# Designing an antibody against a DUF6455 protein

The target is a DUF6455 domain-containing protein from Roseisalinus antarcticus.

Target sequence: MPHYWLTLAMSKRLGADLATAWDDGTLDAETWACTVTECRKCSRPGACRKWLARPQHDMTPPAYCRNAAFLLDLATRQPGGTVAA

Starting antibody Fv, numbered sequentially along each chain: VH: EVQLVESGGDLVKPGGSLKLSCAASGFTISEVSMSWVRQTPDKRLEWVATILQHGSYTYYPDTVKGRFTISRDNAKNTLYLQMSSLKSEDTAMYYCTRYIKDPRIIFYAMAYWGQGTSVTVSS VL: NIMMTQSPSSLAVSAGEKVTMNCKSSQSLLLSKIGKNSLAWYQQKPGQSPKLLIYWASTRYSGVPDRFTGSGSGTDFTLTISSVQTEDLAVYYCHQDYGTKSDTFGGGTKLEIK

Computed backbone of the complex, before any changes:
């Protein structure tokens, strides 16, 4: 599975709308490349796939995720209501 | 016990370079977001750089972007600020800070501050 | 760019008095997804580094006495000290972290004790 798929799946799970961020200019090509590069550095891709396969009601990311802080920061600043748990 | 100890402040000429260090103890530097904040002689506080936990995401205000680089060395548990093309307006006390960690919500309130290291940029 | 304006710039009160100081932002600091205002208050005593008092506009940081109360929402925020003590002599700063590249501090309110 390409790392950009893991990055996209994690963004959806954490409530970050990357398509909107791209369209409104808050996510640029350099930052997107950084998210994929950070995911390639991850030592736990198998655990990441297992975590992503679980039900989508917990927004607490895995402690090992190198993109979690960025994705949650982006999601928190976007308008609209994702229910936080 | 969390401690942050800055070092490397000095007197430098305009156009010069300087690298500040912040030795961290009592926590693992890669597991929290951290920043540098400076206090100018008129006592105003200015944020100058942030690095996010775990990854290499960095943020800068326009006033220092392209001149300052925040980084960390996880093996030494040390945060850095590389400053170049220094100007007189960069004269300040530079503080290393650590944010509150919230695994569900990233909120950058700076809970821990070092003692600061003084940078003077003067001809 | 979010501008932070603090008032008054300084004030002097007697110990035991109530103090109110204000912080106004040029735009709303409410993060709508989480229902929290991205505003903090810091205290800097003479010769010391700043210390966090309040975050999320109204949440006291650990170890902060309950005489310190943060309030307000949107663009208008208030720090109140219900009964000022002599050790409260400091400059108080508000700070916003609403935008990714736009952290800003207010100019400070200096509190003196008569």
């Amino acid at each position: 599975m390409p790392h950009y798929w893991l990055t996209l799946a994690m963004s959806k799970r954490l409530g970050a709308d990357l398509a909107t961020a791209w369209d409104d200019g808050t996510l640029d090509a350099e930052t997107w490349a950084c998210t994929v590069t950070e995911c390639r550095k991850c030592s736990r891709p198998g655990a990441c796939r297992k975590w992503l396969a679980r039900p989508q009601h917990d927004m607490t990311p895995p402690a090992y995720c190198r993109n979690a802080a960025f994705l949650l920061d982006l999601a928190t600043r976007q308008p609209g209501g994702t229910v936080a748990a | 016990e969390v401690q942050l100890v800055e070092s490397g402040g000095d007197l430098v000429k305009p156009g010069g370079s300087l690298k500040l260090s912040c030795a961290a103890s009592g926590f693992t530097i890669s597991e929290v977001s951290m920043s540098w904040v400076r206090q100018t002689p008129d006592k105003r506080l200015e944020w100058v750089a942030t690095i996010l936990q775990h990854g290499s995401y960095t943020y800068y205000p326009d006033t220092v972007k392209g001149r300052f680089t925040i980084s960390r060395d996880n093996a030494k548990n040390t945060l850095y600020l590389q400053m170049s093309s220094l100007k007189s307006e960069d004269t300040a006390m530079y503080y290393c800070t650590r944010y509150i960690k919230d695994p569900r919500i990233i909120f950058y309130a700076m809970a821990y501050w070092g003692q600061g290291t003084s940078v003077t940029v003067s001809s | 760019n979010i501008m932070m304006t603090q008032s008054p710039s300084s004030l002097a009160v007697s110990a035991g008095e109530k103090v109110t100081m204000n912080c106004k932002s040029s735009q709303s600091l409410l993060l709508s997804k989480i229902g929290k205002n991205s505003l903090a208050w810091y205290q800097q005593k003479p010769g010391q580094s700043p210390k966090l008092l309040i975050y999320w506009a109204s949440t006291r940081y650990s170890g902060v006495p309950d005489r310190f109360t943060g309030s307000g929402s949107g663009t208008d925020f208030t720090l109140t000290i219900s009964s000022v003590q002599t050790e409260d002599l400091a400059v108080y700063y508000c700070h916003q972290d609403y935008g990714t590249k736009s952290d800003t501090f207010g100019g400070g309110t200096k509190l003196e004790i008569k």

All structures and binding effects described here are computed predictions, not measurements.

## 1. What do heavy-chain H54Y/Y57F and light-chain G99S do?

Result: Computed binding holds about level, and the starting design stays. In CDR-H2, position 54 loses its hydrogen bond to the target's A63 backbone. F57 lacks the hydroxyl that bonded to target N67, but still lies against C34, T35, E38 and F70, suggesting that the ring matters more. In CDR-L3, S99 gives up a backbone hydrogen bond to target R77.

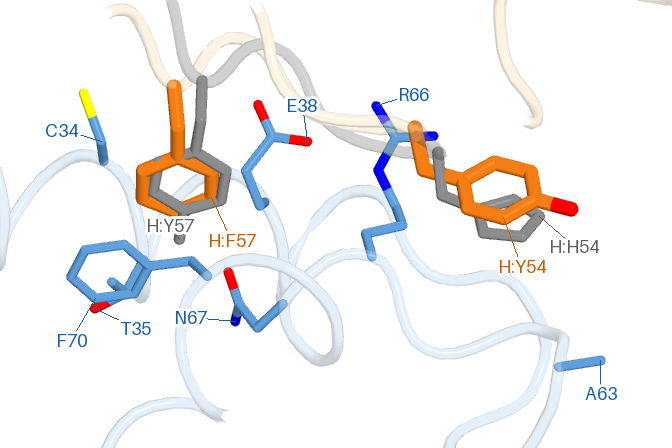
Heavy-chain Y57F/H54Y near target C34, T35, A63 and F70, with old side chains gray, new ones orange and target residues blue. The close-ups each come from a single predicted structure, whose polar contacts are dashed; a bond that most other predictions lack is treated as absent in the text.

## 2. How about heavy-chain S56R/R104S with light-chain K33Q?

Result: Computed binding goes down sharply, and the antibody cannot be placed reliably. All three original residues made hydrogen bonds: heavy-chain S56 to target E38, R104 in CDR-H3 to the A85 backbone, and K33 in CDR-L1 to the G15 and A75 backbones. Any of these substitutions could be responsible.

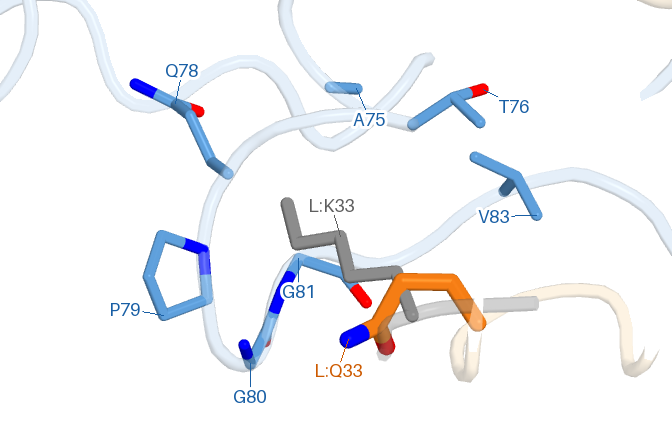
Light-chain K33Q beside target A75, Q78, P79 and G80.

## 3. What happens with heavy-chain L52N/G55K and light-chain G99N?

Result: Computed binding drops steeply, leaving no trustworthy pose. Heavy-chain L52 rested on the target's A69 and F70, a nonpolar patch that probably suits asparagine poorly. Lysine adds bulk where G55 skimmed target E38 and R66, and the third substitution alters a residue bonded to R77.

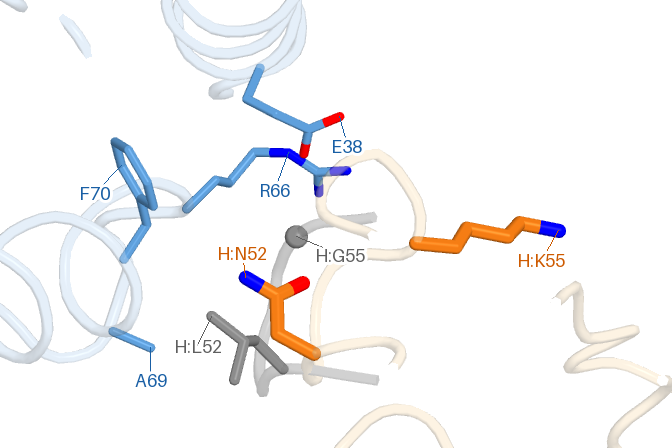
Heavy-chain L52N/G55K near target E38, R66, A69 and F70.

## 4. Where do heavy-chain G55K/Y57M and light-chain K33L lead?

Result: Computed binding goes far down, and the pose is again uncertain. Methionine removes the broad ring at heavy-chain 57, while leucine cannot donate light-chain K33's side-chain hydrogen bonds. G55K is shared with variant 3, making it suspect, though it is never tested alone.

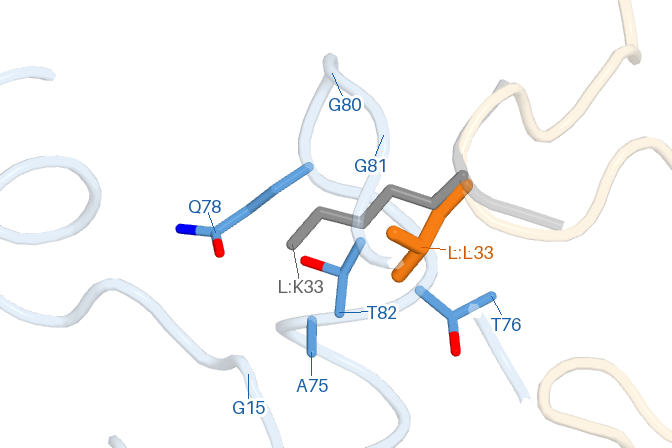
Light-chain K33L, overlaid on the earlier design's pose, near target G15, A75 and G80.

## 5. What does heavy-chain H54Y/S56N/F107L do?

Result: Computed binding goes up, making this the best design so far. In CDR-H3, L107 reaches the target's D73, whereas phenylalanine had no consistent contact. Y54 leans on target A63 in place of histidine's hydrogen bond, and N56 bonds to E38 through its backbone. Leucine may fit better beside the target's helix, but all three substitutions share the credit and carry forward.

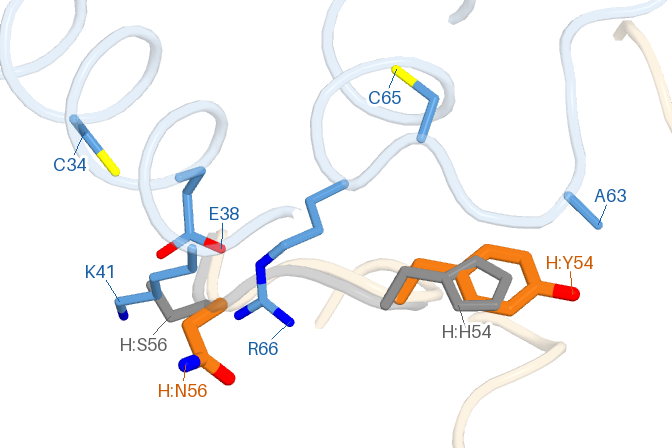
Heavy-chain H54Y/S56N near target E38, A63 and R66.

## 6. What about heavy-chain I105F with light-chain S32R/Y98W?

Result: There is a large fall in computed binding. Light-chain S32 hydrogen-bonded to the target's G80 backbone, while arginine only grazes G81. W98 keeps the backbone bond to target R77, and heavy-chain 105 still just brushes T76. A small polar residue may suit position 32, though one lost bond hardly explains so large a fall.

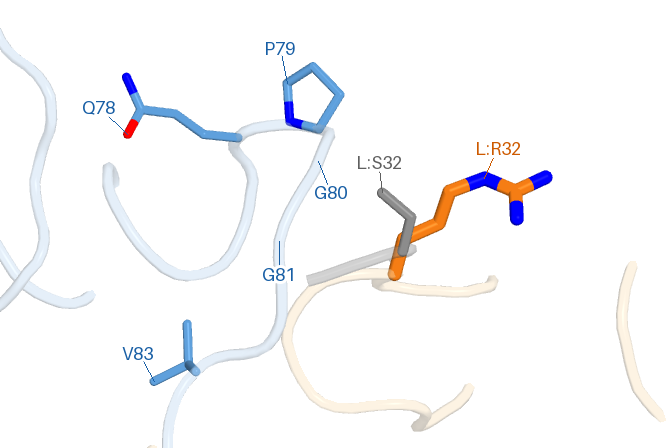
Light-chain S32R beside target P79, G80 and G81.

## 7. How does heavy-chain N56Q/P103V/I106M fare?

Result: Computed binding goes down. The longer Q56 touches target E38 without the hydrogen bond, and V103 loses proline's contact with T60. M106 moves to target T76, leaving the A69 and L72 surface that isoleucine covered. A compact, branched side chain may sit better there.

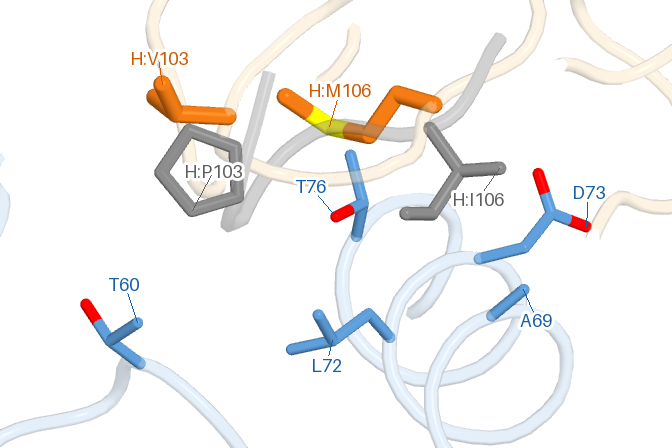
Heavy-chain I106M/P103V near target T60, A69, L72 and T76.

## 8. What comes of heavy-chain Y54D and light-chain I34K/D97L?

Result: Computed binding plunges, with no dependable pose. Charges replace heavy-chain Y54 and light-chain I34, which lay against the target's A63 and T76, and such contacts can be costly for a charged group. Leucine also cannot form light-chain D97's salt bridge with target R77.

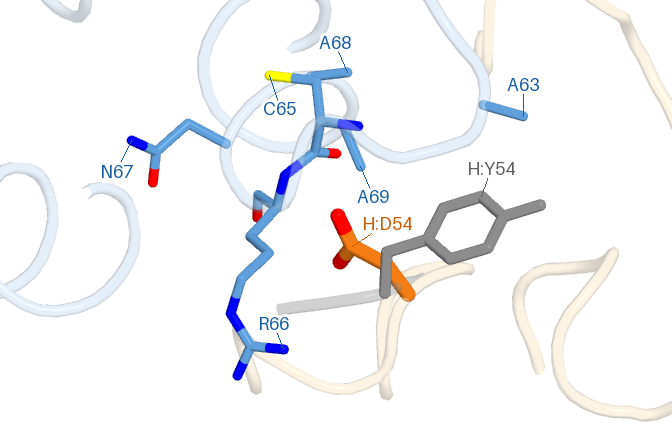
Heavy-chain Y54D near target A63, C65 and R66.

## 9. What do heavy-chain Y54T/R104N and light-chain G99F do?

Result: Computed binding is essentially unchanged, so variant 5 stays. Heavy-chain T54 touches target R66 instead of A63, and N104 trades contact with M59 for a hydrogen bond to T60. Light-chain F99 loses the backbone bond to target R77, but neighboring T100 gains bonds to D73 and R77. These exchanges may cancel out.

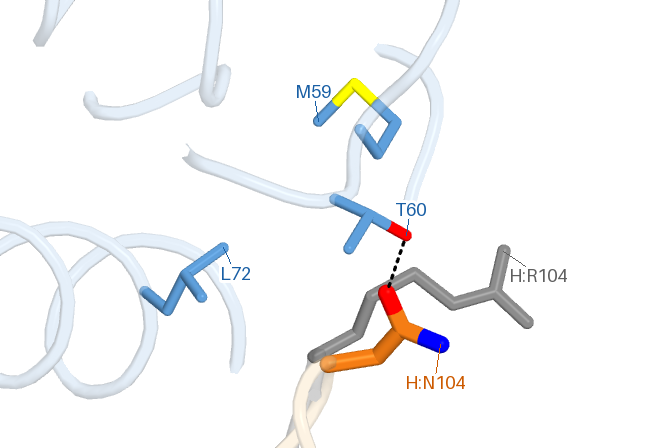
Heavy-chain R104N near target M59, T60 and L72.

## 10. How about heavy-chain N56D/L107D with light-chain L31F?

Result: This variant sends computed binding down. Heavy-chain D56 forms salt bridges with the target's K41 and R66, but also sits near the negative E38. D107 loses leucine's contact with target D73, another acid. Light-chain F31 fits more closely against target T76 and R77, yet repulsion and lost contact may outweigh the gains.

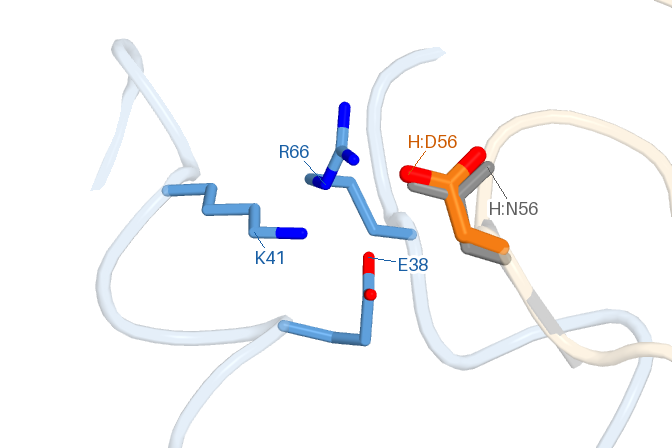
Heavy-chain N56D among target E38, K41 and R66.

## 11. What happens with heavy-chain L52I/P103D/L107I?

Result: Computed binding declines. The pose shifts, and all three positions lose steady contact: 52 with target A69 and F70, 103 with T60, and 107 with D73. Isoleucine branches closer to the backbone than leucine, so shape may matter as much as hydrophobicity, although the new aspartate could also drive the shift.

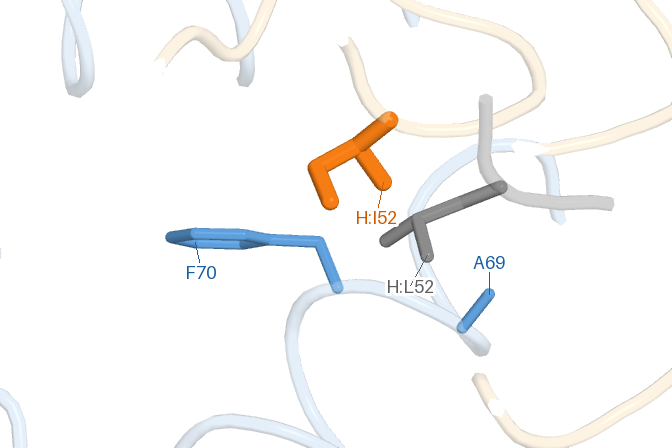
Heavy-chain L52I beside target A69 and F70.

## 12. Where does heavy-chain N56F/Y57F/P103L lead?

Result: Computed binding stays about where it was, and nothing is adopted. F56 rests against target E38 and R66, perhaps making up for asparagine's lost hydrogen bond. F57 keeps its ring on target C34, T35 and F70, and L103 preserves the contact with T60.

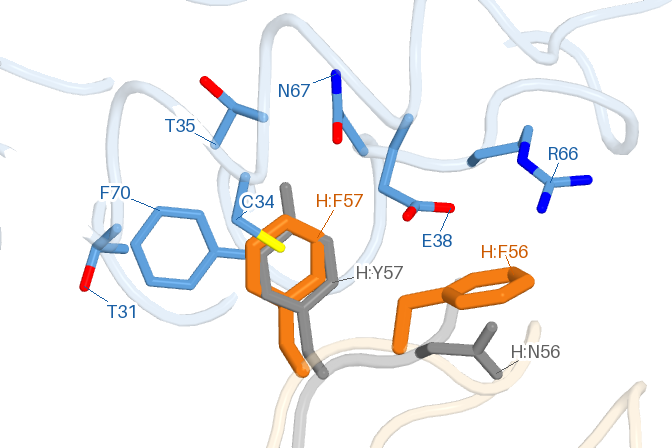
Heavy-chain Y57F/N56F near target C34, T35, E38, R66 and F70.

## 13. What does heavy-chain Y54H/R104Y/L107Y do?

Result: Computed binding goes down. The restored H54 only skims target A63 and R66, and Y104 touches T60 instead of M59. Like the original phenylalanine, Y107 makes no steady contact, suggesting that a six-membered ring fits poorly here. Heavy-chain N56 also loses its bond to target E38.

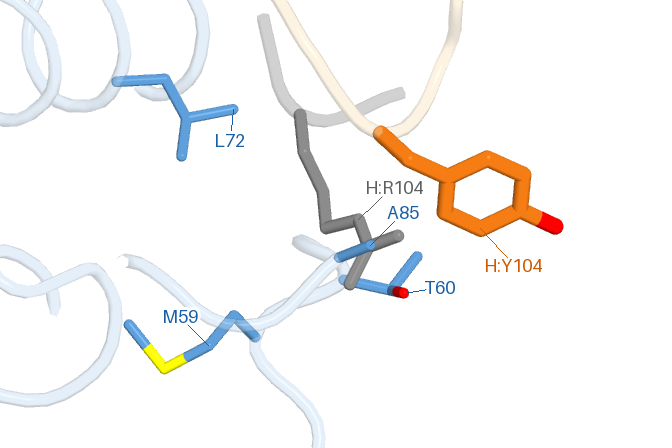
Heavy-chain R104Y near target M59, T60 and L72.

## 14. What about heavy-chain Y57G/I106R with light-chain L30Y?

Result: Computed binding falls heavily, and no reliable pose emerges. Glycine strips away the heavy-chain ring covering target C34, T35 and F70, while arginine brings charge to the nonpolar A69 and L72 surface. Light-chain L30 had no regular contact, so the heavy-chain substitutions are likelier causes.

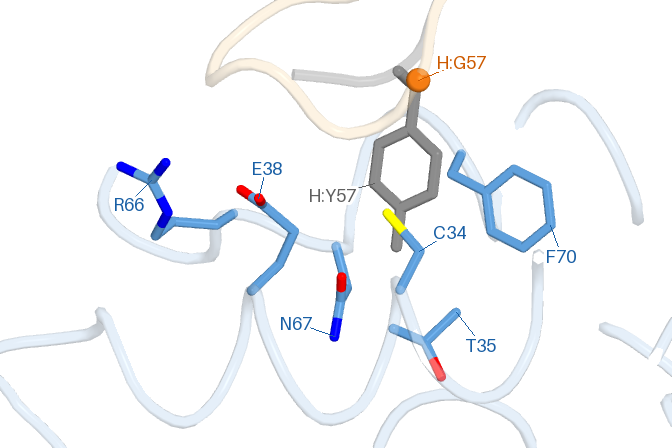
Heavy-chain Y57G, overlaid on the earlier design's pose, near target C34, T35 and F70.

## 15. How do heavy-chain I29F/Y57F and light-chain D97N fare?

Result: Computed binding goes up, and all three substitutions join the best design so far. Light-chain N97 swaps the salt bridge with target R77 for a neutral hydrogen bond, keeping its backbone bond. Heavy-chain F57 retains target C34, T35 and F70 but lets go of E38 and N67. Nearby, Y54 gains a bond to the target's A63 backbone and contact with R66, and N56 now bonds to E38 through its side chain. F29, in CDR-H1, has no steady contact, so any effect is probably indirect.

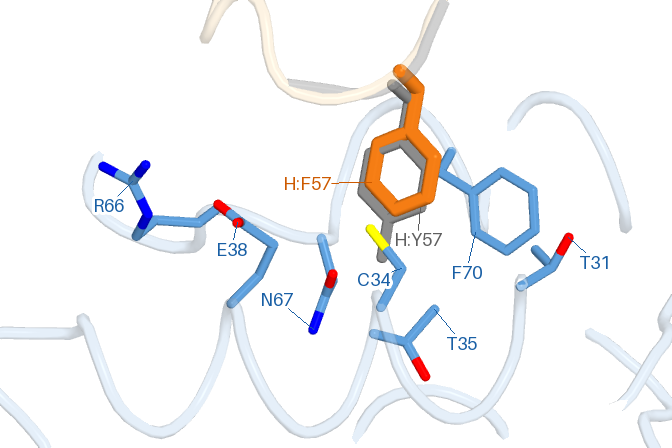
Heavy-chain Y57F near target C34, T35, N67 and F70.

## 16. What comes of heavy-chain I106V and light-chain T100S/D103R?

Result: Computed binding rises, and this becomes the best design so far. The smaller heavy-chain V106 keeps target A69 and exchanges L72 for D73. Light-chain S100 remains peripheral, R103 brings a positive charge near target R77 where aspartate had no steady contact, and G99 loses its bond to R77. The light-chain contacts look unfavorable and do not explain the gain.

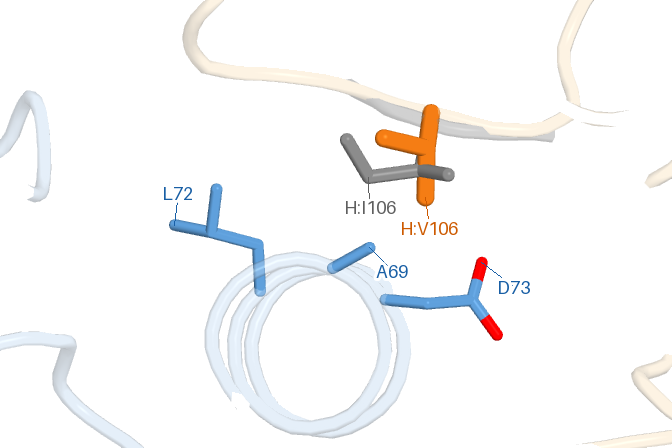
Heavy-chain I106V beside target A69, L72 and D73.

## 17. What do heavy-chain Y59F/L107F and light-chain R103K do?

Result: Computed binding goes down. Heavy-chain L107 had been touching target D73 and bonding to R77 through its backbone, and phenylalanine loses both. F59 settles against target F70, while light-chain K103 keeps the positive charge near R77. The loss at heavy-chain 107 is the likeliest cause, in line with variants 5 and 13.

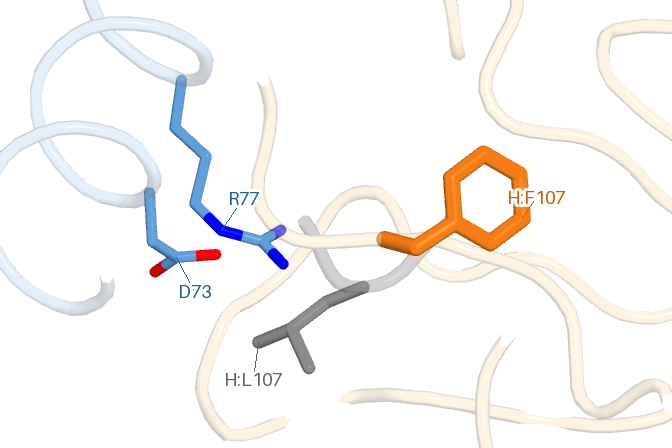
Heavy-chain L107F near target D73 and R77.

## 18. What happens with heavy-chain R104I/L107H and light-chain L31S?

Result: Computed binding ends up lower. In the best design so far, heavy-chain R104 forms a salt bridge with target D58 and lies along M59 and T60, whereas isoleucine merely brushes L72. H107 bonds to target D73 but loses the backbone bond to R77. Light-chain S31 adds a bond to the target's T76 backbone, apparently too little to compensate.

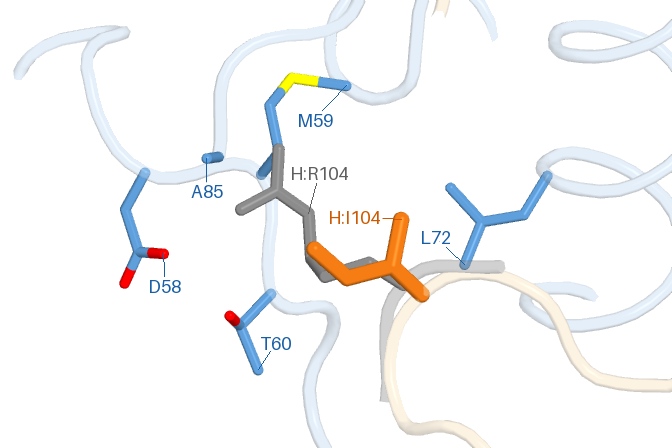
Heavy-chain R104I near target D58, M59, T60 and L72.

## The final design

Variant 16 is the best overall, with computed binding far above the start and a confidently predicted interface. It carries heavy-chain I29F/H54Y/S56N/Y57F/I106V/F107L and light-chain D97N/T100S/D103R.

Final sequence: VH: EVQLVESGGDLVKPGGSLKLSCAASGFTFSEVSMSWVRQTPDKRLEWVATILQYGNFTYYPDTVKGRFTISRDNAKNTLYLQMSSLKSEDTAMYYCTRYIKDPRIVLYAMAYWGQGTSVTVSS VL: NIMMTQSPSSLAVSAGEKVTMNCKSSQSLLLSKIGKNSLAWYQQKPGQSPKLLIYWASTRYSGVPDRFTGSGSGTDFTLTISSVQTEDLAVYYCHQNYGSKSRTFGGGTKLEIK

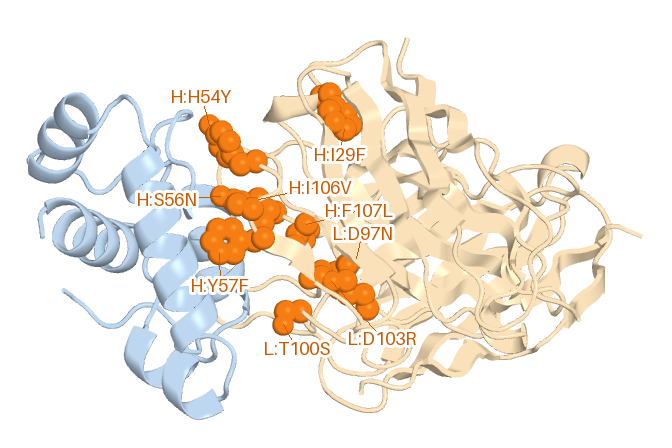
The final complex, with the target pale blue, the antibody pale orange and side chains that differ from the start as orange spheres.

## What this target wants from a binder

Because substitutions came in groups, these preferences are inferences. The predictions favor nonpolar cover for the target's helices: an aromatic ring at heavy-chain 57 over C34, T35 and F70, and leucine at 52 on A69 and F70. In CDR-H3, they favor valine or isoleucine at 106 beside target A69, and leucine at 107 beside D73. Every replacement of that leucine accompanies lower computed binding.

Around this core, they favor polar partners. Heavy-chain Y54 and N56 bond to the target's A63 backbone and E38, and R104 pairs with D58, though all three positions tolerate some alternatives. Light-chain S32 and K33 hold the target's backbone at G80 and G15. Light-chain N97 and Y98 meet target R77 through backbone bonds, so a salt bridge there appears optional.

The predictions argue against acids at heavy-chain 54, 56, 103 and 107, positive charges at heavy-chain 55, 56 and 106 or light-chain 32 and 34, and removing the ring at heavy-chain 57 or the lysine at light-chain 33.